Changing a minibinder against a Bacillaceae nucleotidyltransferase family protein

The target was a nucleotidyltransferase family protein from Bacillaceae.

Target sequence: MNQHQSEVLVKLVNAFQSKEVSFGIGGSTLLFHHAIAKEVNDLDFFIDLVDVKRAQDVLIQLGDEEQADYKKPFQTEVYKCFNIAGVSLDIMGGFAIEHEDGVYRFAFDSSAVAFDKGHIPYMLLEDWYVFYLLMPNRAQKVSMIEAHFRAKGIEQVDRLRRALMQPLPLGVKQRIIEWL

Starting binder: HEDDDERRRGRRDERREQLEIEIRILEIQIEILLEQLEKNGGDGPESEELEEEIEELRKQIKILKRELEDEANSSQ

Folding the sequences together gives this model.
Amino acid sequence: MNQHQSEVLVKLVNAFQSKEVSFGIGGSTLLFHHAIAKEVNDLDFFIDLVDVKRAQDVLIQLGDEEQADYKKPFQTEVYKCFNIAGVSLDIMGGFAIEHEDGVYRFAFDSSAVAFDKGHIPYMLLEDWYVFYLLMPNRAQKVSMIEAHFRAKGIEQVDRLRRALMQPLPLGVKQRIIEWL
Amino acid sequence: HEDDDERRRGRRDERREQLEIEIRILEIQIEILLEQLEKNGGDGPESEELEEEIEELRKQIKILKRELEDEANSSQ
Repeated sequence: MNQHQSEVLVKLVNAFQSKEVSFGIGGSTLLFHHAIAKEVNDLDFFIDLVDVKRAQDVLIQLGDEEQADYKKPFQTEVYKCFNIAGVSLDIMGGFAIEHEDGVYRFAFDSSAVAFDKGHIPYMLLEDWYVFYLLMPNRAQKVSMIEAHFRAKGIEQVDRLRRALMQPLPLGVKQRIIEWL
Repeated sequence: HEDDDERRRGRRDERREQLEIEIRILEIQIEILLEQLEKNGGDGPESEELEEEIEELRKQIKILKRELEDEANSSQ
């Protein structure tokens, strides 16, 4: 993560917190935080559905909304793209992804975050592992997270257990159960 | 002949592994539901729904364990 991306991230975190928006930070920013990824692409925010309107109002004052390419297999209830000072970011409320055995839904709330020393609400790596298992074209990120799990252990194993309560493809279930 | 035996053993091993995984998943689901039942205090319509779901999962496990036994016997 370069210095400009980091400055924009902190600005957004402060803005959301000042408006009492419940949110978490995921994607490549989360992987960078764990030293799994070396670079950050877009900033990715999960927003509690009840706060999505307020989150959008904050973002409109800080930058420009961009065209969102909403496509299969996603069924996320709110998906918006913004550009803030040259940094691209996505916000998601009611994350959902369709697969051959149903729809996986993730109802974000404050229990899905862990704060660091800077009080940045990073999401849980275990939840993003499940998301990447379900997303197309994310096999490299899955493998990098699995290497991290082997080297460092799994901190939030209960998140992997609870993912099994939803319909998941057999191959995804098989990869999850190996950690349990 | 050796190729056929190796392929047949490979398919039996894969089927057995799949059944064992499915049973383990159902066992984990029951553990989660039992944790929720304890959290709810054990009474009321929500607890009855959890108990019914647990019973259905236990029935599914019995079916899969029987299939696992049948698979082991037919491969002898």

All structures and binding outcomes here were predicted by computer, and none was measured.

1. The first variant changed Ile25 to Met and Glu31 to Leu in the binder's first helix. Ile25 had rested against target Lys173, and Glu31 had formed a salt bridge with target Arg161. The modeling suggested far looser binding than for the parent sequence, here the starting binder. No reliable bound arrangement emerged, so the lost charge pair was only a plausible cause. Neither change was kept.

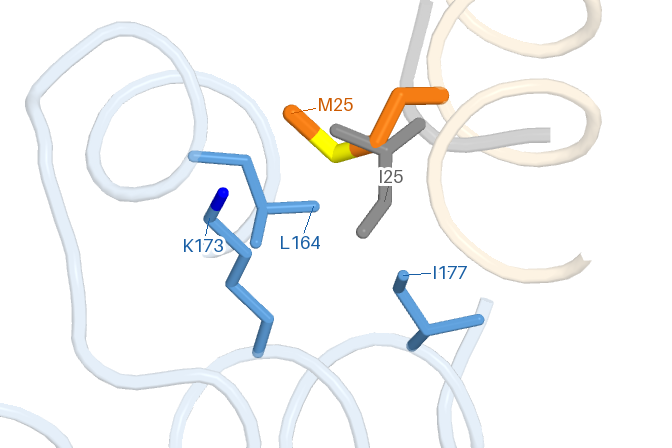
Ile25 to Met near target Leu164, Lys173 and Ile177, with the old side chain gray, the new one orange and target residues blue. Dashes in these pictures mark polar contacts in a single prediction; the text counts only contacts that most of the models share.

2. The binder was altered by Glu22 to Asp and Glu35 to Asp. Glu22 had paired with target Lys173, and Glu35 with target Arg161 and Arg162, close to the like-charged Asp158. The predicted grip loosened, and the parent sequence stayed. Asp22 only grazed Lys173, as Asp35 did Arg161. Aspartate keeps the charge but is one methylene shorter, so reach was probably the problem.

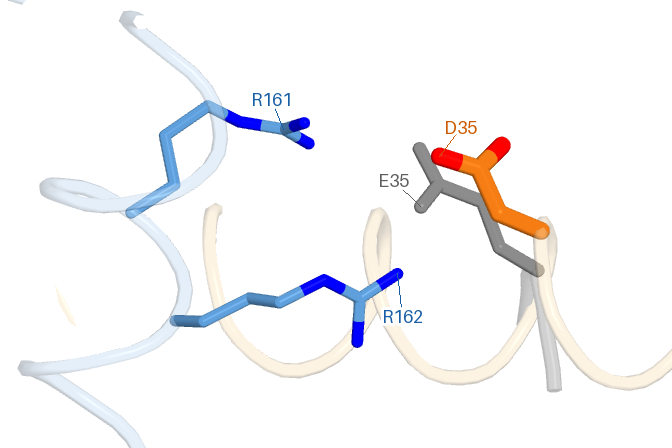
Glu35 to Asp, shown with target Arg161 and Arg162.

3. Next came Ile32 to Met, at a binder position lying against target Arg161, Arg162 and Met165. All told, this variant was predicted to bind about as well as the parent sequence, which was retained. Methionine touched the same residues, suggesting that a flexible hydrophobic side chain could stand in here without adding anything.

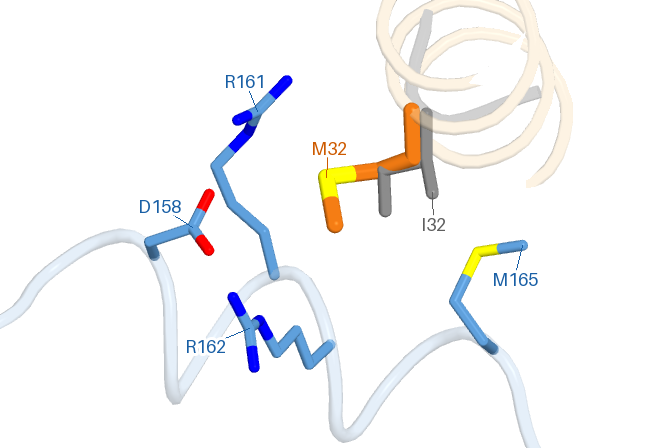
Ile32 to Met among target Asp158, Arg161, Arg162 and Met165.

4. This variant combined Glu22 to Tyr with Gln29 to Val. Glu22 had bridged to target Lys173, while Gln29 had hydrogen bonded to the backbone of target Leu164 and leaned on Met165. Together the changes lowered the computed affinity and were dropped. Tyr22 lay against target Leu170 and Val29 still met Met165, but these nonpolar contacts apparently did not make up for the missing salt bridge and hydrogen bond.

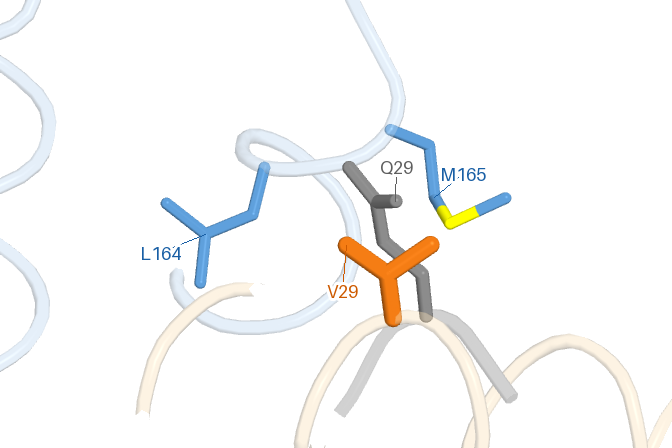
Gln29 to Val beside target Leu164 and Met165.

5. Glu22 to Tyr was then paired with Gln18 to Phe. In the parent sequence, Gln18 touched target Leu170 and Glu22 paired with target Lys173. The variant was expected to show weaker binding and was set aside. Both rings settled on Leu170, and the salt bridge disappeared. Extra aromatic surface around that leucine seemed a poor trade for the charge pair.

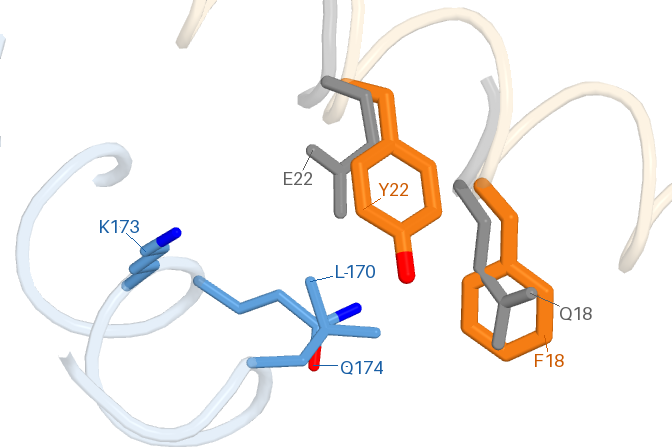
Gln18 to Phe and Glu22 to Tyr, with target Leu170, Lys173 and Gln174.

6. Arg24 to Leu and Ile25 to Trp replaced binder residues that had contacted target Ile177 and Lys173, respectively. The modeled variant engaged the target less strongly than the parent sequence did, and was not kept. Leu24 stayed on Ile177, while Trp25 touched target Leu164 and Lys173 and hydrogen bonded to the Leu164 backbone. Binder Ile21 gained contact with target Leu170, but binder Gln29 lost its own bond to Leu164. The bulky indole may have displaced Gln29, though removing the arginine could also have mattered.

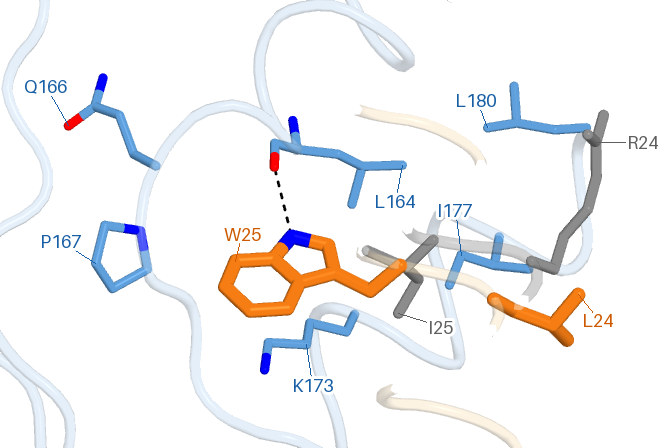
Ile25 to Trp and Arg24 to Leu, with target residues including Leu164, Lys173 and Ile177.

7. Glu22 to Met and Gln29 to Gly changed the binder's partners for target Lys173 and for target Leu164 and Met165. The calculation pointed to much looser binding, so the parent sequence remained. The binder could not be placed with confidence. Neither new side chain could supply the old polar interaction, and glycine may also have destabilized the helix.

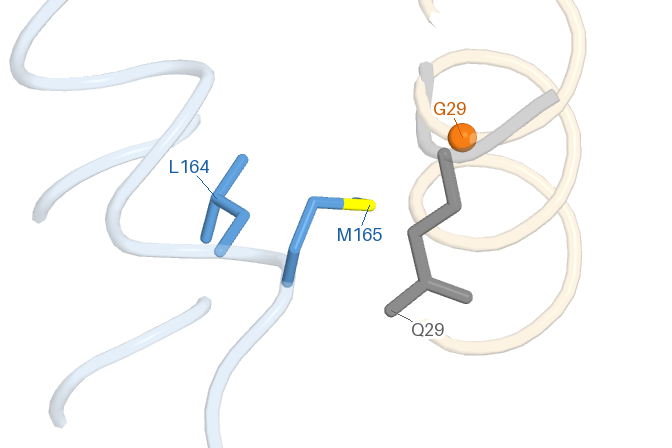
Gln29 to Gly next to target Leu164 and Met165.

8. The binder was altered by Glu35 to Asp alone, where glutamate had bridged to target Arg161 and Arg162 near Asp158. Its predicted hold weakened, and the change was discarded. Asp35 made no lasting contact with the target. With the charge unchanged, this suggested that the position needed glutamate's length to reach the arginines.

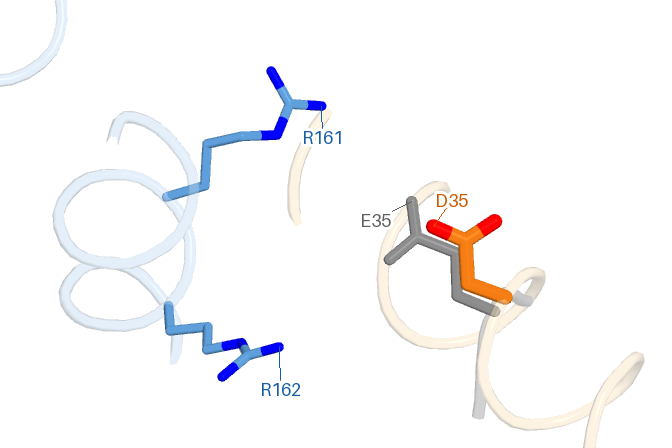
Glu35 to Asp as a single change, with target Arg161 and Arg162.

9. Glu31 to Lys reversed the charge of a binder residue paired with target Arg161. Overall, the variant was predicted to bind more weakly, and Glu31 stayed. Lys31 only brushed Arg161, as might be expected of two positive groups. Binder Arg24 gained a hydrogen bond to the backbone of target Leu180, apparently too little to replace the salt bridge.

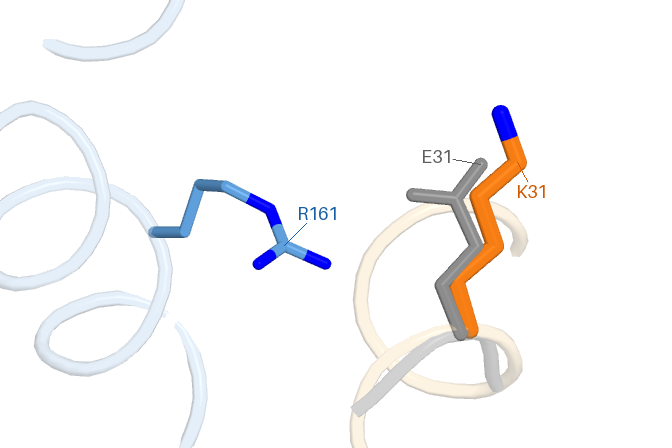
Glu31 to Lys beside target Arg161.

10. Ile21 to Arg came with Glu35 to Trp. Ile21 had sat against target Gln174, and Glu35 had paired with target Arg161 and Arg162. These changes sharply lowered the predicted affinity and were rejected. There was no dependable complex to inspect. Adding positive charge near target Lys173 and removing an acid from beside the arginines could each have contributed.

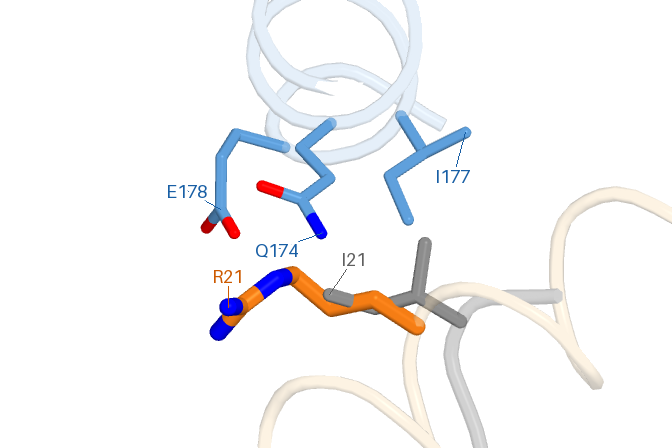
Ile21 to Arg near target Gln174, Ile177 and Glu178.

11. The next variant carried Gln18 to Glu and Ile32 to Val. Gln18 had touched target Leu170, and Ile32 had lain against target Arg161, Arg162 and Met165. Stronger binding was predicted, and this variant became the parent sequence. Glu18 had no persistent target contact, while Val32 kept Arg161 and Met165 but no longer reached Arg162. The contacts did not explain the gain, and neither change could be credited alone.

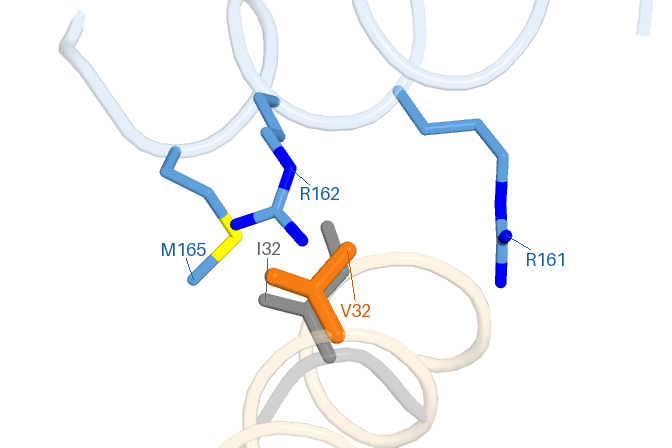
Ile32 to Val with target Arg161, Arg162 and Met165.

12. Ile25 to Val removed one carbon from the binder side chain resting on target Lys173. In the prediction, the variant engaged the target far more strongly than the parent sequence did, and took its place. Val25 touched target Leu164 as well as Lys173, and binder Glu18 and Ile21 both gained contact with target Leu170. The smaller side chain probably let this stretch of helix seat more snugly.

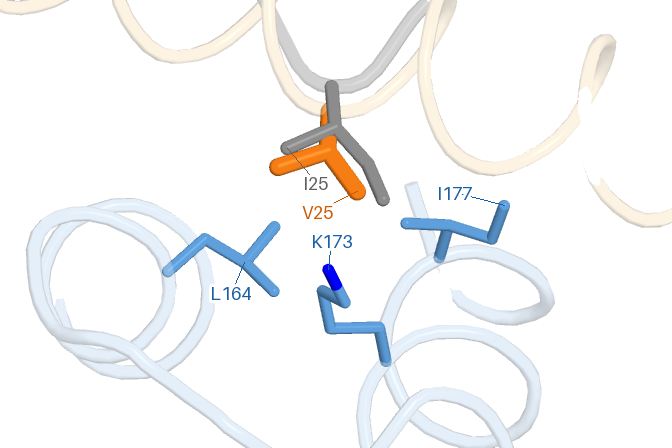
Ile25 to Val among target Leu164, Lys173 and Ile177.

13. Arg24 to Phe and Glu31 to Gln changed the binder residues that had lain along target Ile177 and paired with target Arg161. The modeling indicated far looser binding, and neither was carried forward. No trustworthy placement was found. Glutamine has roughly glutamate's shape without its charge, so losing the salt bridge was a reasonable suspect, although the new ring might also have fitted badly.

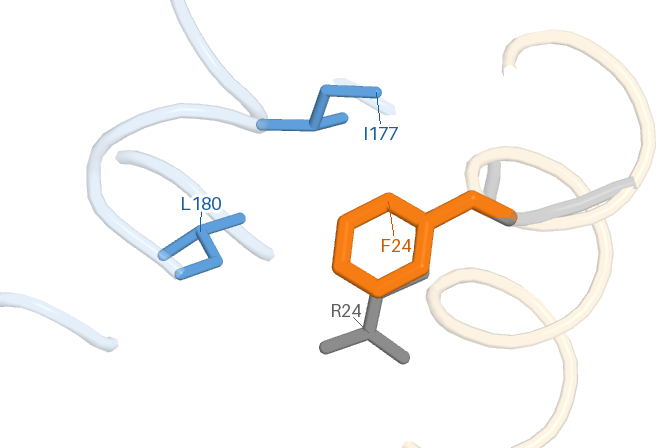
Arg24 to Phe, overlaid on the parent sequence's bound position, with target Ile177 and Leu180.

14. The binder was altered by Asp13 to Glu in its first helix and Glu55 to Ala in its second. Neither original residue had steadily touched the target. The predicted grip stayed about as it was, and the parent sequence was kept. The replacements made no lasting contact either, which likely explained their lack of effect.

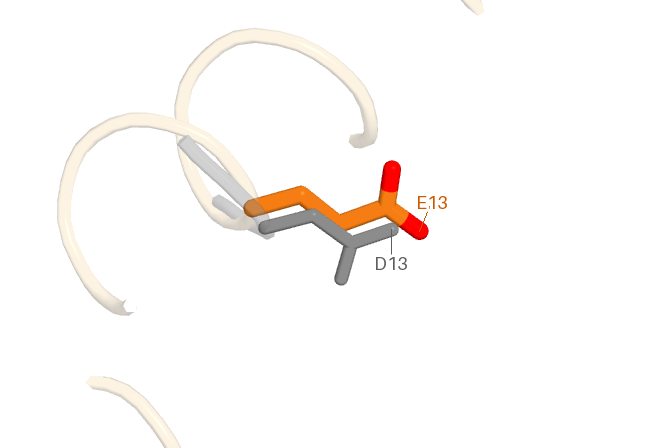
Asp13 to Glu, with no target residue near enough to be drawn.

15. Val25 to Leu was combined with Gln29 to His. Val25 had contacted target Leu164 and Lys173, and Gln29 had bonded to the Leu164 backbone while touching target Met165. All told, the variant was computed to bind much more weakly and was dropped. Leu25 met target Leu164 and Ile177, and His29 kept Met165 but lacked the hydrogen bond. Binder Glu18 lost target Leu170, binder Ile21 lost Ile177, and binder Glu22 lost its salt bridge to Lys173. Such scattered losses suggested that the helix had shifted, perhaps to accommodate leucine.

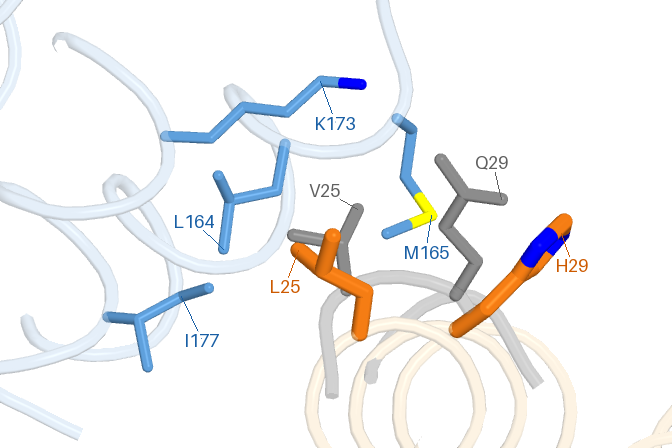
Val25 to Leu and Gln29 to His, with target Leu164, Met165, Lys173 and Ile177.

16. Gln29 to His was next paired with Glu38 to Ala. Gln29 had engaged target Leu164 and Met165, whereas binder Glu38 had no regular target partner. Weaker binding was expected of this variant, so the parent sequence stood. His29 again touched Met165 without the backbone bond, and Ala38 made no steady contact. The missing bond was the likely cost, and the steeper fall in the previous variant hinted at a further penalty from Leu25.

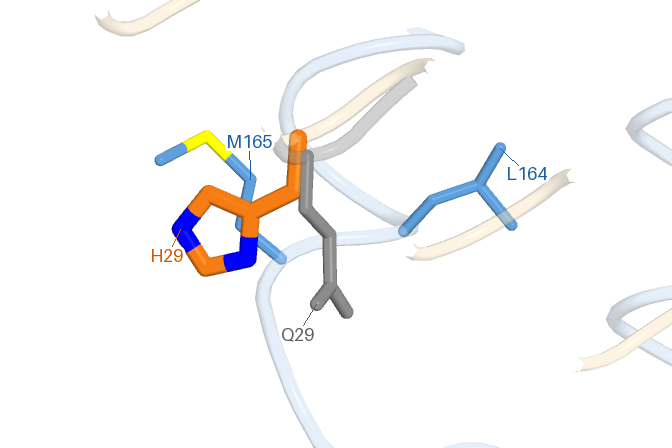
Gln29 to His beside target Leu164 and Met165.

17. Arg24 to Tyr and Val25 to Leu changed adjacent binder residues, the first touching target Ile177 and the second target Leu164 and Lys173. As modeled, the variant engaged the target far less strongly than the parent sequence did, and was not adopted. Its bound position was too uncertain to interpret. Crowding by leucine would fit the earlier results, but the tyrosine's share could not be separated.

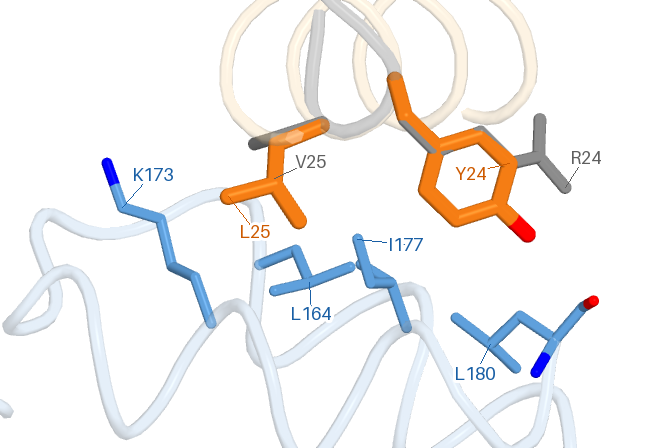
Val25 to Leu and Arg24 to Tyr, overlaid on the parent sequence's bound position, with target Leu164, Lys173, Ile177 and Leu180.

18. Glu22 to Arg came with Glu31 to Tyr. Glu22 had touched target Leu170 and paired with Lys173, and Glu31 had paired with target Arg161. The modeled complex suggested looser binding, and the parent sequence was unchanged. Arg22 only skimmed Leu170, Tyr31 lay against Arg161, and binder Glu35 also lost its salt bridge to that arginine. The binder had probably given up too much of its charge match with this basic surface.

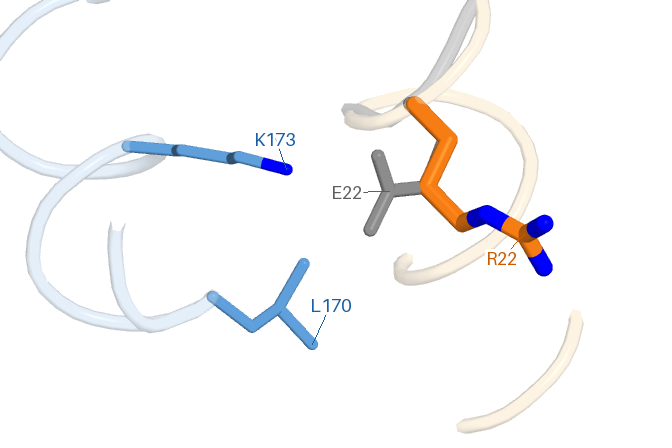
Glu22 to Arg near target Leu170 and Lys173.

The best design overall was variant 12, carrying Gln18 to Glu, Ile25 to Val and Ile32 to Val. It was predicted to bind far better than the starting binder, with a confidently modeled interface.

Final binder: HEDDDERRRGRRDERREELEIEIRVLEIQIEVLLEQLEKNGGDGPESEELEEEIEELRKQIKILKRELEDEANSSQ

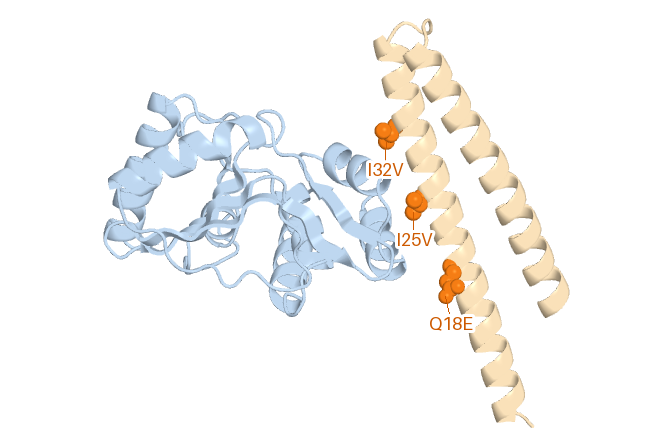
The whole final complex, with the target pale blue, the binder pale orange and the side chains that differ from the start as orange spheres.

The predictions favored a binder helix that laid compact hydrophobic side chains across target Leu164, Met165, Leu170 and Ile177. Binder Ile21, Val25, Ile28, Val32 and Leu33 formed that face, flanked by Glu18 and Arg24, although Ile28 and Leu33 were never varied. Valine at binder position 25 gave the clearest gain, while position 32 appeared more tolerant of size.

Around that face, the predictions favored binder Glu22 for target Lys173, binder Glu31 and Glu35 for target Arg161, and binder Gln29 for the backbone of target Leu164. They argued against shortening Glu35 or reversing the charge of Glu31. On the less direct evidence of paired changes, they also disfavored larger residues at position 25, arginine at 21, leucine or aromatics at 24, and replacing Glu22 or Gln29.